# Side-chain chemistry of a minibinder against a GIY-YIG nuclease family protein

The site on this GIY-YIG nuclease family protein from Kallipyga posed a mixed chemical problem. Arginines and lysines lay beside tyrosines and a methionine, so a binder had to accommodate charge and nonpolar surface within one footprint. The starting design was a helical minibinder of 75 residues that faced the site with its first and third helices.

Target sequence: MLNEKKTYTTYILKCSDGTYYTGYARSLEDRIRLHQEGRGAKYTRSRRPVRLAASWPFSSRSTAMKLEAAIKKCSHKEKEVLVQKKPSPKQMEEDFLKNNKSCS

Starting binder sequence: NLAEEIEWMIRRMVEQMEDDFGGRVDSRRERREFNRIIREFIRTARRDANTLEELSRIIDAFYERMERFIDEIHQ

The predicted pose of the binder on its target:
């Protein structure tokens, strides 16, 4: 019986210009490598080098996508709070997806 | 608002595929195939997804299909 566990990770990168890029990925390490090589998203291509600032793994793609979209609506300052505090995946899910709370 | 959430996820996934893969599609022929996969994703998801779980399975299938396409053009 083949039982491959899939993980979908919502992440924030810090770009060379000090801005943040939010995404999600099935393989975070592979995705970050593509960003550094200039083969990732258009936004990060001209803003290399990038570094991982925060990440949140989930077993559900839809959860990771919804969280990524919610974080993208956050201001730069709100993203800095997330990067500094690094709430758990469960806390992020509760705060952004179940309670419709704003970033803080 | 299930129908609205499904439609929102479809549009978000199209944006994500462009963000994740669009920078690795260089030729007109490659862009045409990339766009065909996107259109097929949209049509399939709108036709077949009645729940978020069904949509997630469709997303998984098309994301894997796109990953294979990108791997092939960069061999």

All structures and outcomes here were model predictions, and experiments might show different effects on binding. Each trial was built on, and compared with, the best design so far, called the current lead.

## D20->E/E67->Q

In the starting binder, D20 of helix 1 met target R31 through packing, a salt bridge and a backbone hydrogen bond, while E67 of helix 3 paired with target R26. The double mutation was predicted to be helpful and became the current lead. The binder repositioned, with E20 keeping the R31 salt bridge and Q67 only grazing target R39. A longer acid may have suited the new position, but neither mutation was tested alone.

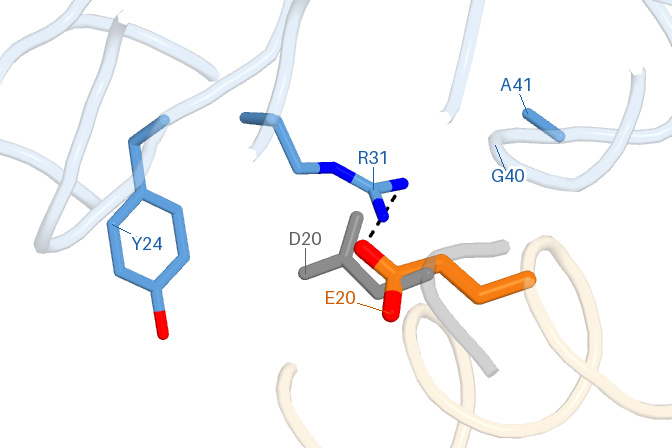
D20->E beside target Y24, R31, G40 and A41, with the old side chain gray, the new one orange and target residues blue. Dashes in these pictures mark polar contacts in a single prediction; only those that persist from model to model count as bonds in the text.

## W8->Y

The binder's W8, in helix 1, lay against target M65, K66 and A69. Tyrosine was predicted to be harmful and was not kept. It reached only K66, suggesting that the broader indole was needed to cover this stretch of target helix.

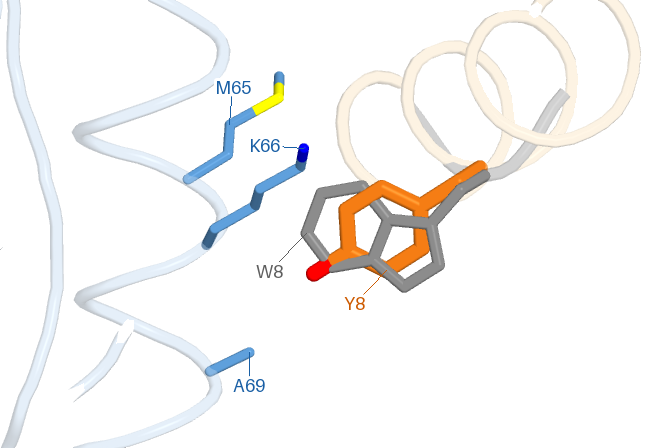
W8->Y beside target M65, K66 and A69.

## D60->N/Y63->F

In binder helix 3, D60 formed salt bridges with target R26 and R61, while Y63 brushed target R31. Together these mutations were predicted to be very harmful. The variant could not be placed reliably on the target. Neutralizing an acid between two arginines was a plausible cause, although the lost hydroxyl could also have mattered.

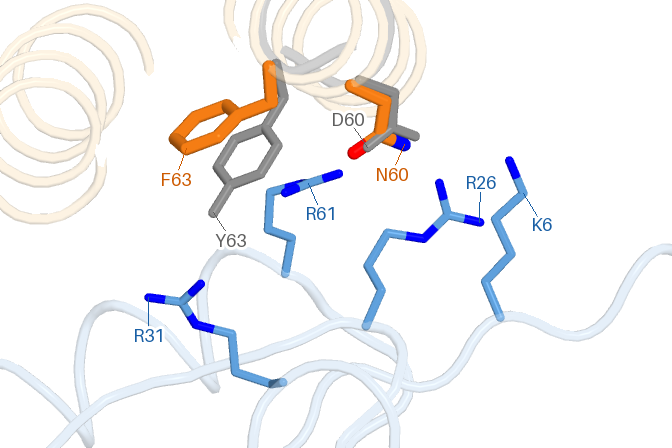
D60->N/Y63->F laid onto the earlier design's pose, with target K6, R26, R31 and R61.

## R12->F

Binder R12, in helix 1, touched target M65 and A69 and paired with E68, but sat near the like charge of K72. The prediction for phenylalanine was strongly harmful. The ring rested on M65, E68 and A69 without a salt bridge, and binder Q16 left target Y24 to bond with E68. In this setting, the new packing apparently did not repay those losses.

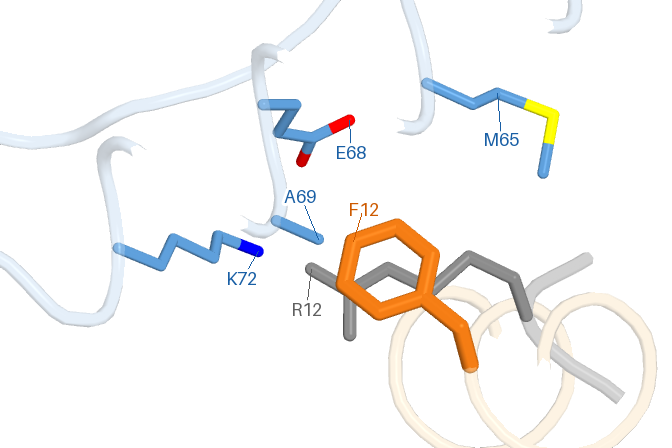
R12->F beside target M65, E68, A69 and K72.

## R12->H/Q16->L

This trial replaced both R12, the partner of target E68, and Q16, which lay against target Y24 and hydrogen-bonded to it. The pair was predicted to be harmful. Binder H12 hydrogen-bonded to E68, and L16 touched target Y24 and M65. Weaker polar pairing may have outweighed the added nonpolar contact, though the two effects could not be separated.

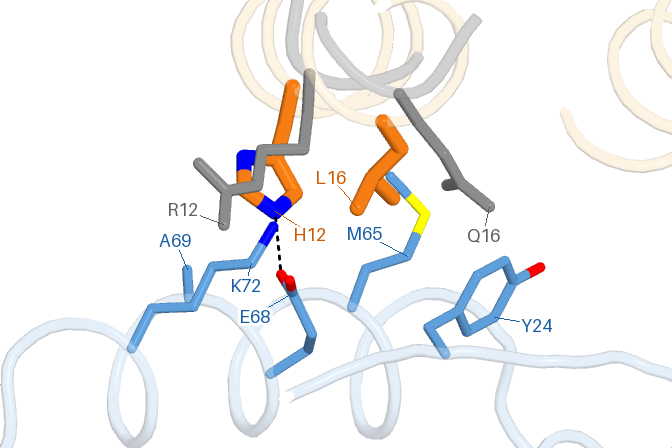
R12->H/Q16->L beside target Y24, M65, E68, A69 and K72.

## R24->E

The binder's R24, in helix 1, lay against target R39 despite their shared positive charge. Reversing its charge was predicted to be harmless but brought no clear gain, so the current lead stood. Binder E24 formed a salt bridge with target R45, which perhaps only offset the lost contact with R39.

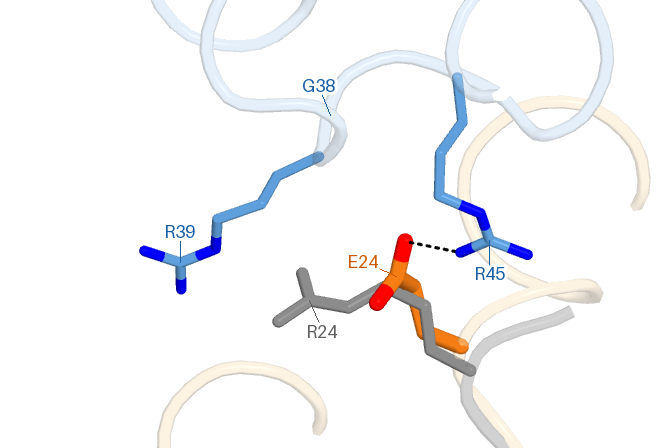
R24->E beside target G38, R39 and R45.

## D60->T

Here binder D60, which bridged target R26 and R61, was changed alone. Threonine was predicted to be harmful. It offered only a hydrogen bond to R61, supporting the inference that this position needed a negative charge.

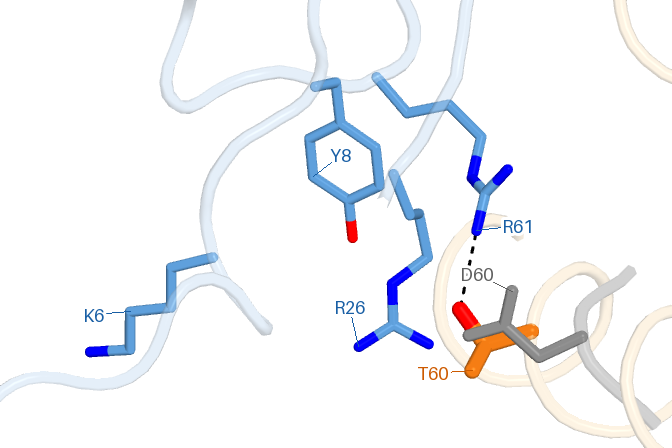
D60->T beside target K6, Y8, R26 and R61.

## Y63->E

Binder Y63 made only marginal contact with target R31. Glutamate was predicted to be helpful, and the variant became the current lead. E63 hydrogen-bonded to target Y24 and formed a salt bridge with R61, while binder M13 settled against target Y24 and M65. An underused ring had become an acid with two partners, which probably explained the gain.

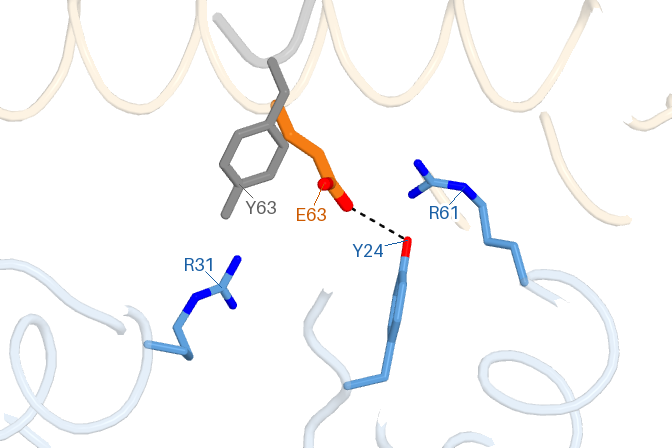
Y63->E beside target Y24, R31 and R61.

## I59->T

In helix 3, binder I59 rested against target R61. Threonine proved very harmful in the prediction. It still touched R61, but binder E20 lost its contacts with target A41 and K42. A smaller, more polar side chain may have supported the arginine's hydrocarbon stem less well, although the local contacts did not explain so large an effect.

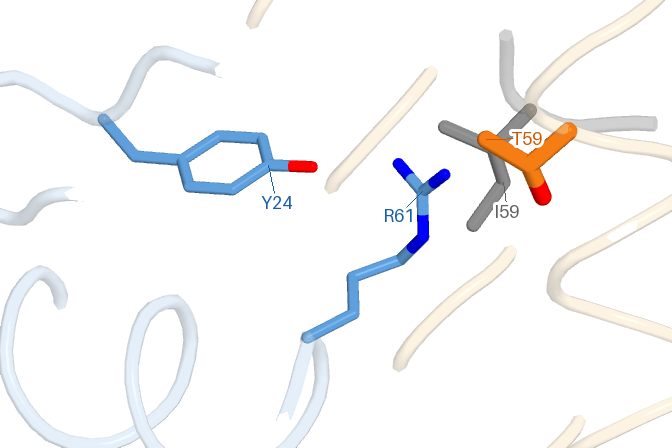
I59->T beside target Y24 and R61.

## M13->L/E53->Q

Binder M13 spanned target Y24 and M65 from helix 1, and E53 paired with target K6 from helix 3. The combination was predicted to be severely harmful. L13 reached only M65, Q53 had no stable partner, and binder E20 and G23 lost their hydrogen bonds to target K42. Branched leucine may have lacked methionine's reach, but the lost charge could have contributed.

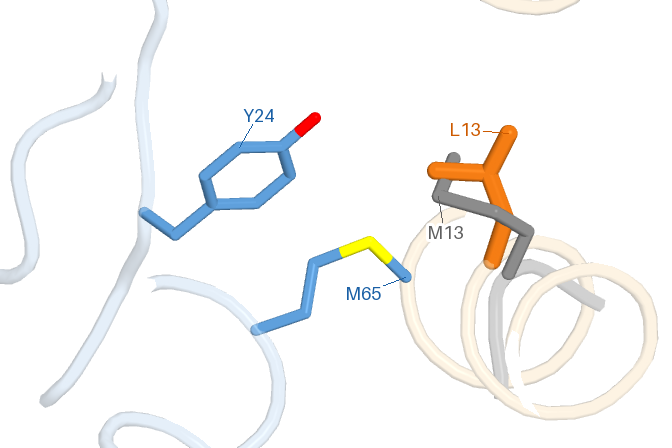
M13->L beside target Y24 and M65.

## M9->W/M13->L

Binder M9 lay against target R61, S62 and M65, one helical turn from M13 and its contacts with target Y24 and M65. A strongly harmful effect was predicted for replacing both. W9 kept the same partners, but the binder moved and L13 again missed Y24. Either the bulky indole or the shorter leucine could have disturbed the fit.

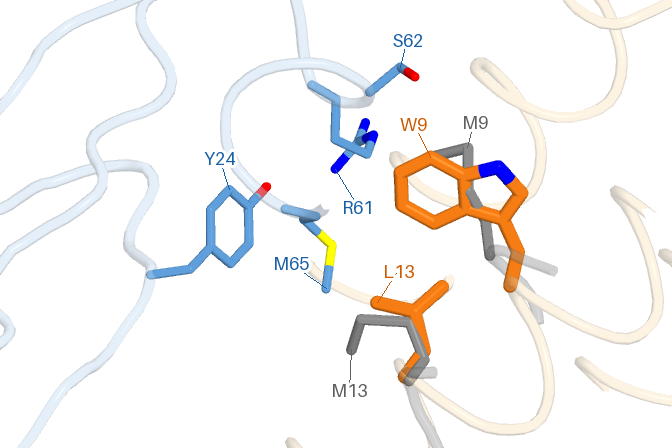
M9->W/M13->L beside target Y24, R61, S62 and M65.

## G23->E/S56->A

The backbone of binder G23, in helix 1, hydrogen-bonded to target K42, while S56 in helix 3 bonded to target Y8 and R61. These mutations were predicted to be very harmful. In an altered pose, E23 paired with target R45 and A56 made no lasting contact. One new salt bridge apparently could not replace the hydrogen bonds at both positions.

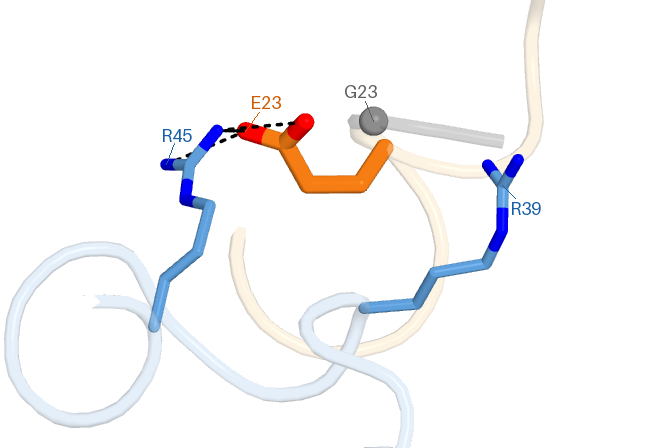
G23->E with the old binder laid onto the new pose, beside target R39 and R45.

## E5->Y

Early in helix 1, binder E5 hydrogen-bonded to target S62 and paired with K66. Tyrosine was predicted to be highly harmful. No dependable binding arrangement emerged, so the cause was uncertain, but a bulky neutral ring could not have preserved the salt bridge.

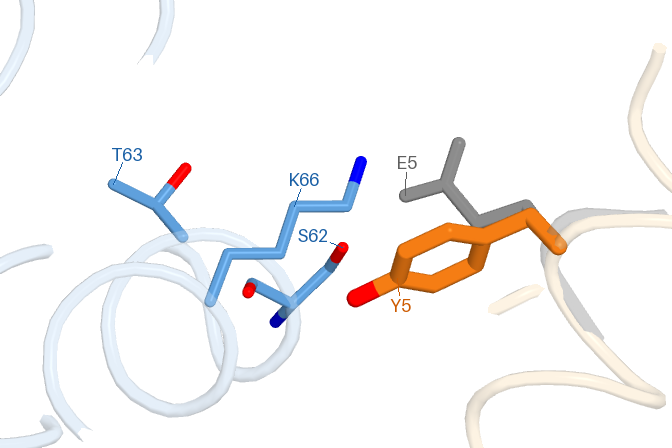
E5->Y laid onto the earlier design's pose, with target S62, T63 and K66.

## M13->N

This trial changed only binder M13, which contacted target Y24 and M65. The predicted effect was harmful. Asparagine scarcely reached M65, and the binder's hydrogen bonds to target K42 disappeared. As with leucine, Y24 was missed, suggesting a need for a long nonpolar side chain.

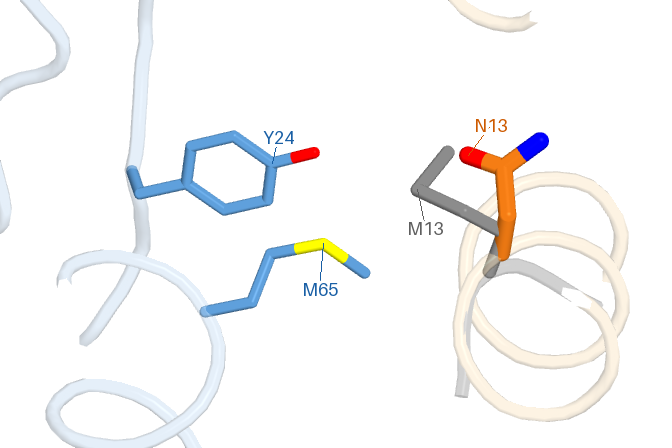
M13->N beside target Y24 and M65.

## F21->I/Q67->E

Binder F21, in helix 1, covered target G40, while Q67 now touched target L34 and hydrogen-bonded to the R39 backbone. The pair was predicted to be markedly harmful. I21 found no consistent partner, and E67 only skimmed target R26. Glutamate cannot donate a hydrogen bond as glutamine can, and isoleucine lacks a flat ring, so either change may have loosened the hold on this loop.

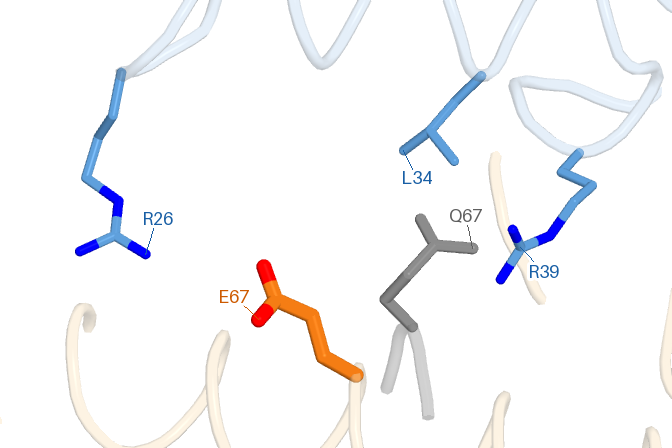
Q67->E beside target R26, L34 and R39.

## R12->F

Binder R12 still touched target M65 and A69 and paired with E68 near K72, but the current lead now carried E63. This time phenylalanine was predicted to be helpful, giving a new current lead. F12 lay against target Y24, M65 and E68, and binder Q16 bonded to E68 while staying against Y24. Only Y63->E distinguished the two backgrounds, so E63 may have positioned the helices to let the ring reach Y24.

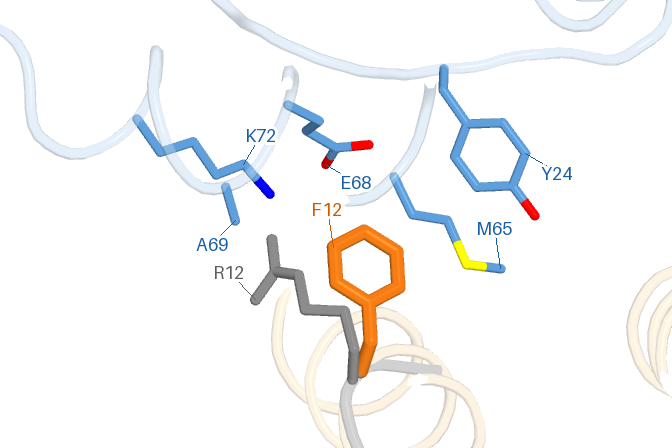
R12->F beside target Y24, M65, E68, A69 and K72.

## E5->D/F21->Q

Binder E5 engaged target S62 and K66, and F21 rested on target G40. Changing both was predicted to be very harmful. D5 kept the K66 salt bridge but lost S62, while Q21 merely grazed target R39. The shorter acid and the missing ring were both plausible causes.

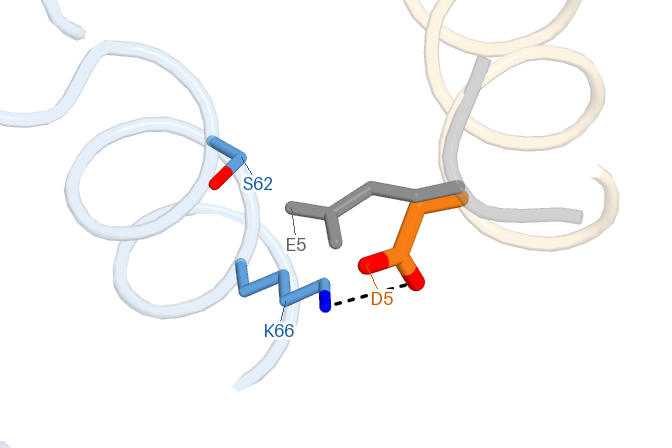
E5->D beside target S62 and K66.

## E20->W/I59->E

Binder E20 hydrogen-bonded to target Y21, touched A41 and shared a backbone hydrogen bond with K42, while I59 lay against target R61. The prediction for this pair was strongly harmful. W20 turned to target Y24 and R31, and E59 gained a salt bridge with R61, but binder F12 and M13 both lost Y24. The indole may have displaced them, though its effect was not isolated.

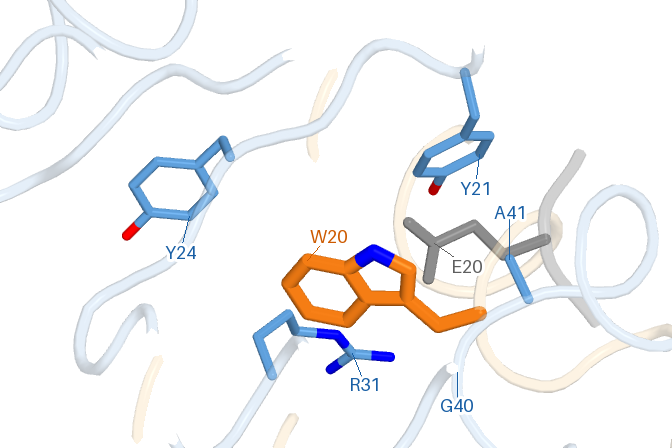
E20->W beside target Y21, Y24, R31, G40 and A41.

## The resulting design

The best design carried R12->F/D20->E/Y63->E/E67->Q. It was predicted to be far better than the starting binder, with a confidently modelled interface.

Final binder sequence: NLAEEIEWMIRFMVEQMEDEFGGRVDSRRERREFNRIIREFIRTARRDANTLEELSRIIDAFEERMQRFIDEIHQ

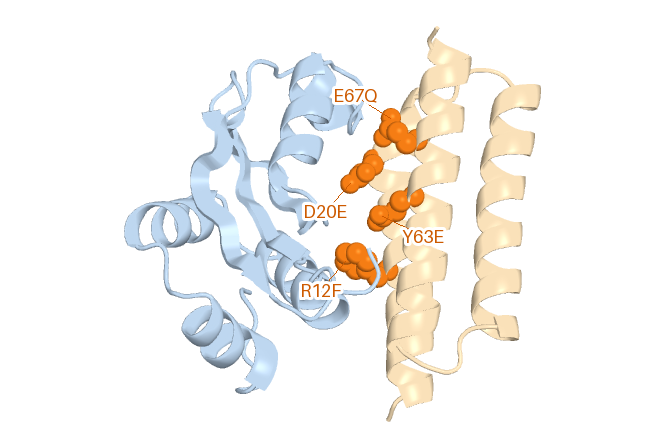
The final complex, with the target pale blue, the binder pale orange and side chains that differ from the start as orange spheres.

## What the predictions favored

On binder helix 1, the predictions favored broad or long nonpolar side chains around target M65 and Y24: W8, M9, M13 and, once E63 was present, F12. Glutamate at position 5 served target S62 and K66, and Q16 linked target Y24 and E68. Binder E20, F21 and G23 held the target loop around G40, while position 24 tolerated either charge.

On helix 3, they favored surrounding target R61 with acids at 60 and 63, a nonpolar isoleucine at 59 and a hydrogen-bonding serine at 56, with glutamine at 67 against the target R39 backbone. Preferences at 9, 16, 20, 21, 23, 56 and 67 were less certain because they rested on paired mutations.

The changes to avoid were shrinking the side chains at 8, 13 or 59, removing the acids at 5 or 60, and giving up packing or hydrogen bonds merely to add a salt bridge to this positively charged surface.